User: The target is the bacterial nitrogen regulatory protein P-II: MKLVVAVVQDKDAGRLIEELVDRGYRATKLASTGGFLKEGNTTLLVGAEDPQVDEVVAIIKRVCRPREQVVTPLGPIGGAVDTYVPYPVEVIVGGATIFVLNVERFEHV
The starting nanobody is: QLQLVESGGGLVQAGGSMRLSCAASRNTDNIAVGWHRQAPGKQRELVAKIVADYTEYADSVKGRFTISRDNTKNTVYLQMNSLKVEDTAVYYCAAFDLDTGEDYWGQGTQVTVSS
How does it sit on the target?

Model: Structures and outcomes here all come from computation, with nothing measured in a lab. Numbering is sequential along each chain, not by an antibody scheme.

The nanobody covers a largely helical, charged patch. In CDR2, its K49 forms a salt bridge with target E55, and its Y54 rests against target E49, P51 and Q52. In CDR3, its F96 and L98 supply hydrophobic contact, while its D103 pairs with target R23 and R62. Each trial changes the best design so far, called the parent.

User: Suppose someone swaps K to E at position 49. Is that an upgrade?

Model: No, a predicted downgrade. Besides pairing with target E55, the lysine hydrogen-bonds to target Y25 and the R23 backbone. The variant cannot be placed reliably, so repulsion between the glutamates is only an inference.

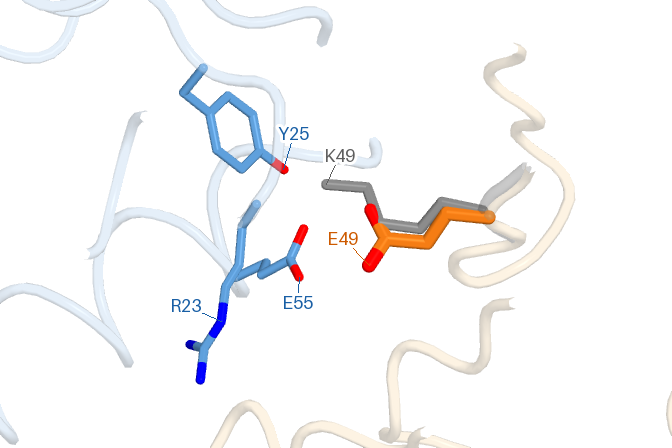
K to E at position 49, overlaid on the parent's pose, with the old side chain gray, the new one orange, and target R23, Y25 and E55 blue. Each close-up shows one of several predicted models, with close polar atoms joined by dashes; a bond that most other predictions lack is treated as absent in the text.

User: Does E to N at position 56 disrupt binding?

Model: No, predicted binding looks undisturbed. Glutamate hydrogen-bonds to target Q52, which asparagine only grazes, suggesting that this bond contributes little. The parent stays.

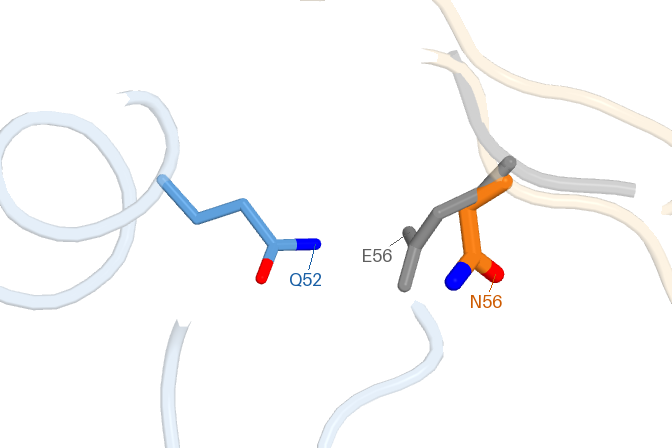
E to N at position 56, beside target Q52.

User: Before I order A to K at position 52, does it hurt binding?

Model: No, it is predicted to help. Alanine has no lasting contact, whereas lysine forms a salt bridge with target D54, plausibly suiting this acidic stretch. Binder V51 also gains contact with target Q52. This variant becomes the parent.

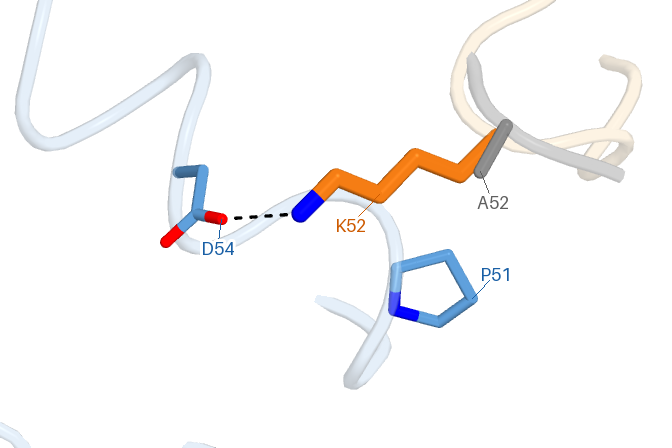
A to K at position 52, with target P51 and D54.

User: How does K to T at position 49 fare against the parent?

Model: It fares worse in the prediction. Lysine reaches target E55 and the R23 backbone, while threonine, probably too short and lacking the charge, holds no consistent contact. Binder E56 also loses its hydrogen bond to target Q52.

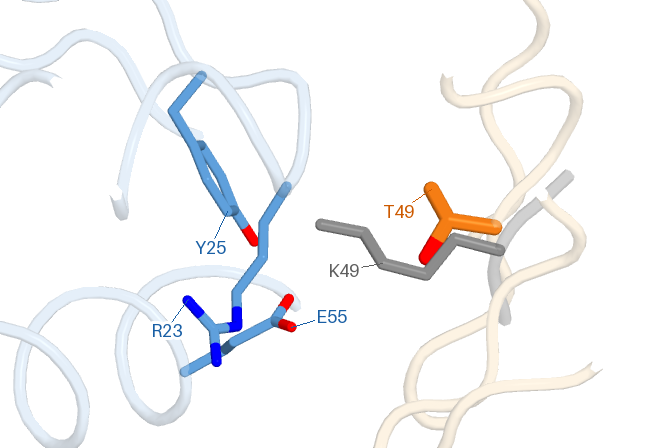
K to T at position 49, with target R23, Y25 and E55.

User: Does F to Y at position 96 give a tighter or a looser binder?

Model: Looser, as modelled. Phenylalanine nestles among target R23, E55, A58, I59 and R62. Tyrosine adds a hydrogen bond to the I59 backbone but gives up A58 and R62, and binder A32, K49 and V51 lose packing too. The hydroxyl may disturb a close fit.

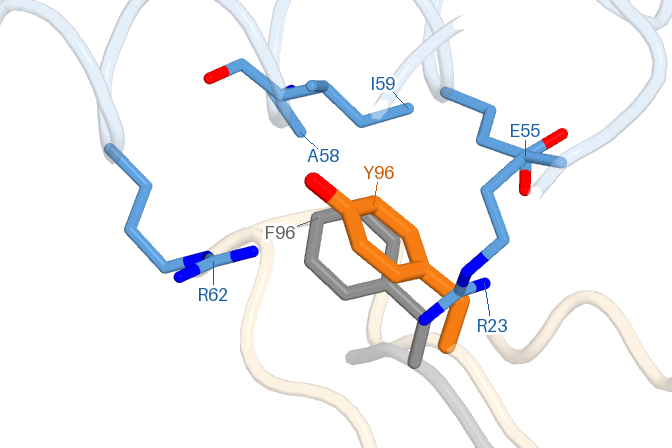
F to Y at position 96, among target R23, E55, A58, I59 and R62.

User: Suppose the replacement is E to Y at position 56. Is that an upgrade?

Model: Yes, a computed upgrade. The hydrogen bond to target Q52 gives way to packing against target G24. Glycine leaves the loop backbone exposed, which may offer the ring a flat surface. The tyrosine is carried forward.

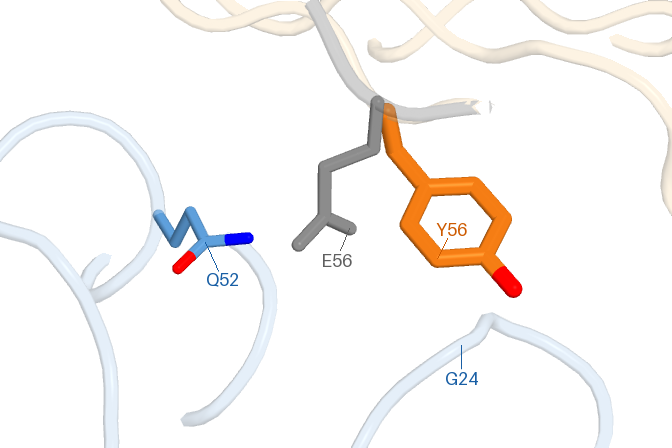
E to Y at position 56, with target G24 and Q52.

User: Would Y to F at position 54 disrupt binding?

Model: No, modelled binding is about the same. Either ring lies against target E49, P51 and Q52, so the hydroxyl seems dispensable. The parent keeps tyrosine.

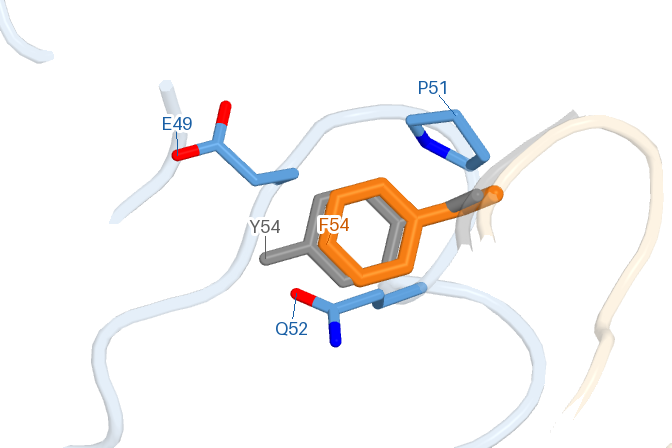
Y to F at position 54, with target E49, P51 and Q52.

User: Before G to Y at position 101 goes on the order sheet, does it hurt?

Model: No, the prediction is essentially neutral. The backbone hydrogen bond to target R62 persists, and the ring adds contact with target A58, K61 and R62, while binder K52 loses its packing against target P51. The added contact brings no clear benefit, and glycine stays.

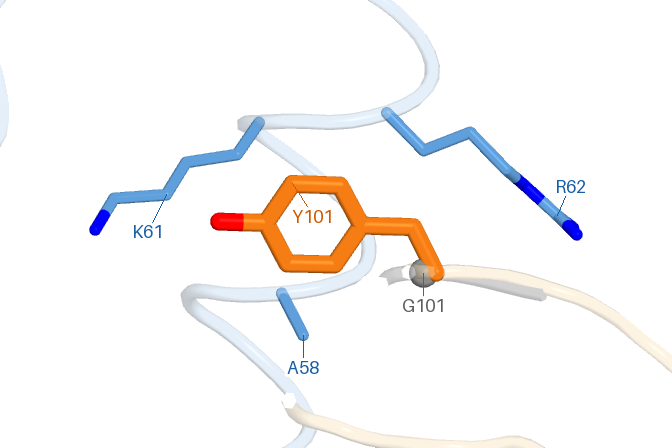
G to Y at position 101, with target A58, K61 and R62.

User: How does V to Y at position 51 fare?

Model: Far worse than the parent, by prediction. Valine sits against target Q52, whereas tyrosine only brushes target P51 and D54. Binder A32 and K52 lose packing, binder L98 gains contact with target A58, and binder D103 comes near the like-charged target E19. The bulky ring may shift how the nanobody sits.

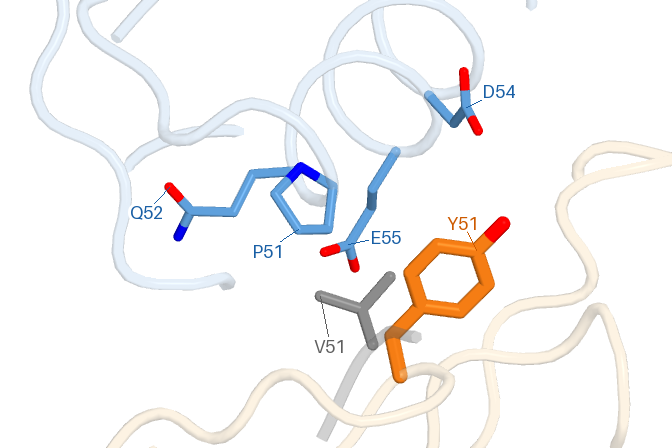
V to Y at position 51, with target P51, Q52, D54 and E55.

User: Relative to the parent, is K to Y at position 49 tighter or looser?

Model: Much looser, as predicted. Tyrosine removes the charge that pairs with target E55 and the amine that bonds to the target's R23 backbone. That loss is a likely cause, though the variant's pose is too uncertain to describe new contacts.

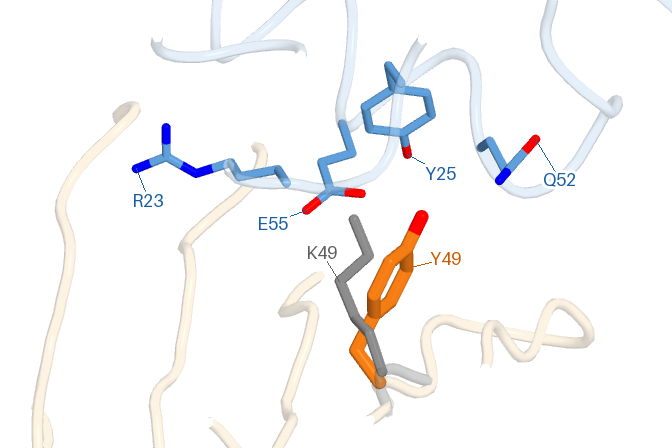
K to Y at position 49, overlaid on the parent's pose, with target R23, Y25, Q52 and E55.

User: Suppose I swap L to K at position 98. Is that an upgrade?

Model: No, a large predicted downgrade. Leucine lies across target D54 and E55. Lysine forms a salt bridge with D54 but leaves E55, and binder A32, K49 and V51 lose packing. The new charge pair apparently cannot make up for the lost fit.

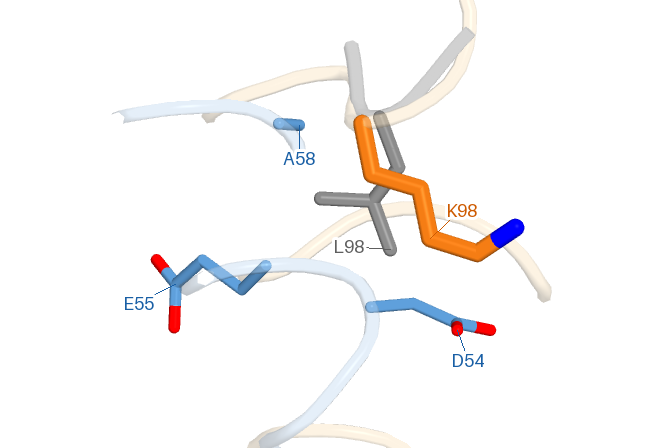
L to K at position 98, with target D54, E55 and A58.

User: Does K to Y at position 52 disrupt binding?

Model: Yes, predicted binding is badly disrupted. Tyrosine still touches target P51 and D54, but a hydrogen bond replaces the salt bridge to D54. Since lysine also outranks alanine here, positive charge is probably what counts.

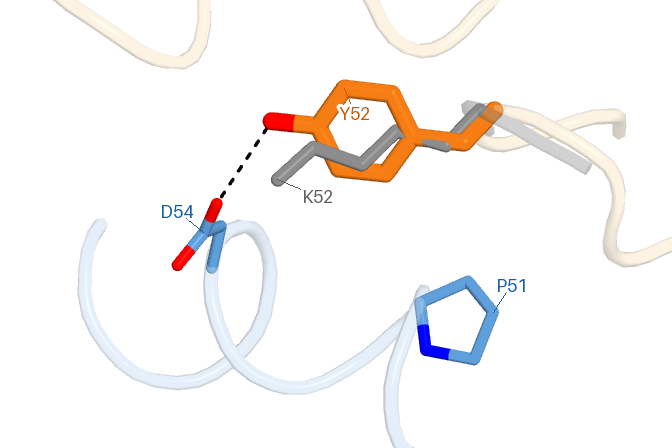
K to Y at position 52, with target P51 and D54.

User: Before I order T to P at position 55, does it hurt binding?

Model: No, it actually helps in the prediction. Neither residue keeps contact with the target. Binder K49 gains a hydrogen bond to target Y25 but loses packing against target E55, as binder K52 does against target P51. These contacts do not clearly explain the gain, though proline may stiffen CDR2. This variant is the new parent.

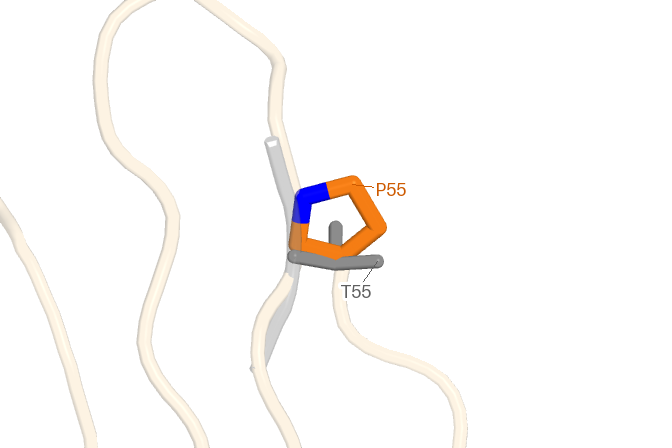
T to P at position 55, with no target residue close enough to draw.

User: How does Y to E at position 56 compare with this parent?

Model: It is predicted to fare worse. Glutamate recovers the hydrogen bond to target Q52 but forfeits the ring's contact with target G24, and binder F96 loses touch with target R23. This agrees with the earlier trials at this position.

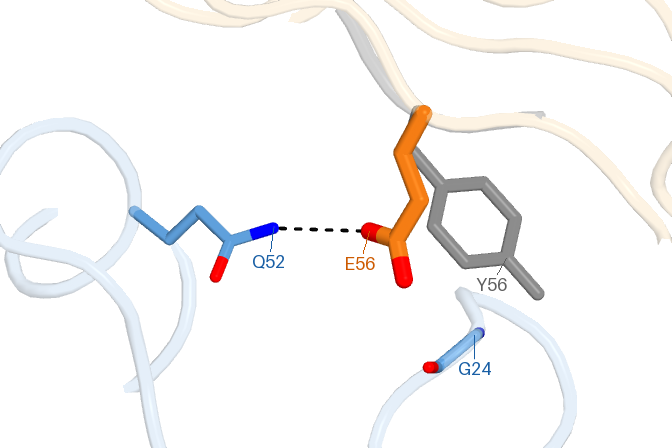
Y to E at position 56, with target G24 and Q52.

User: Is the variant with D to M at position 103 tighter or looser?

Model: Looser, by computation. Aspartate forms salt bridges with target R23 and R62, while methionine merely skims R23. That arginine also loses contact with binder F96 and lies near the like-charged binder K49, and binder V51 shifts from target Q52 to E55. The arginines seem to need a countercharge.

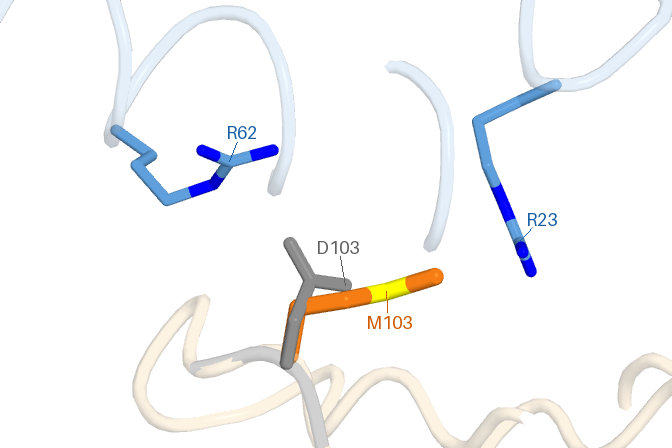
D to M at position 103, with target R23 and R62.

User: Suppose someone swaps G to W at position 101. Is that an upgrade?

Model: No, the prediction is more of a wash. Tryptophan keeps the backbone hydrogen bond to target R62 and spreads over target A58, K61, R62 and R65, while binder F96 loses contact with target R23. As with tyrosine, covering more surface brings no evident gain, so the parent stays.

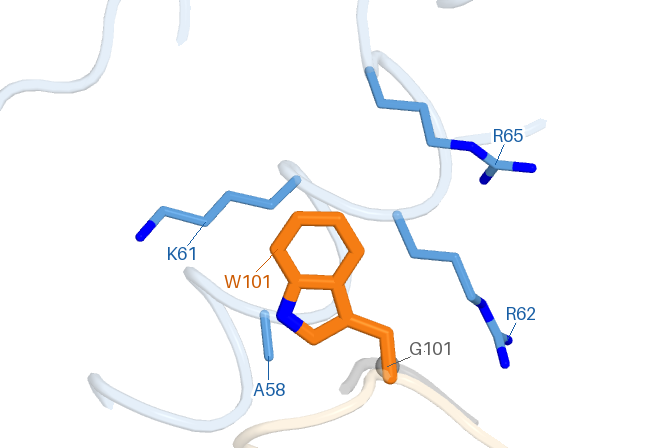
G to W at position 101, with target A58, K61, R62 and R65.

User: Which design ranks best overall?

Model: The one combining A to K at position 52, T to P at position 55 and E to Y at position 56. It ranks far above the start, and its interface is predicted with confidence.

Its sequence is: QLQLVESGGGLVQAGGSMRLSCAASRNTDNIAVGWHRQAPGKQRELVAKIVKDYPYYADSVKGRFTISRDNTKNTVYLQMNSLKVEDTAVYYCAAFDLDTGEDYWGQGTQVTVSS

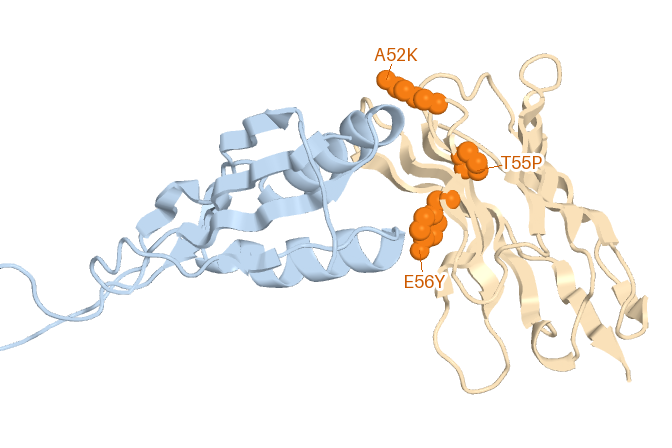
The whole final complex, with the target pale blue, the binder pale orange and side chains that differ from the start as orange spheres.

User: What does this target want from a binder?

Model: The predictions favor matched charges: lysines at binder positions 49 and 52 for target E55 and D54, and aspartate at 103 for target R23 and R62. They also favor closely fitting hydrophobic side chains at binder V51, F96 and L98, tyrosine at 56 against target G24, and proline at 55 just off the contact surface. Binder position 54 accepts tyrosine or phenylalanine, and 101 tolerates large rings without benefit.

They disfavor giving up those salt bridges, putting tyrosine at binder position 51, or trading packing at 96 and 98 for a new hydrogen bond or charge pair.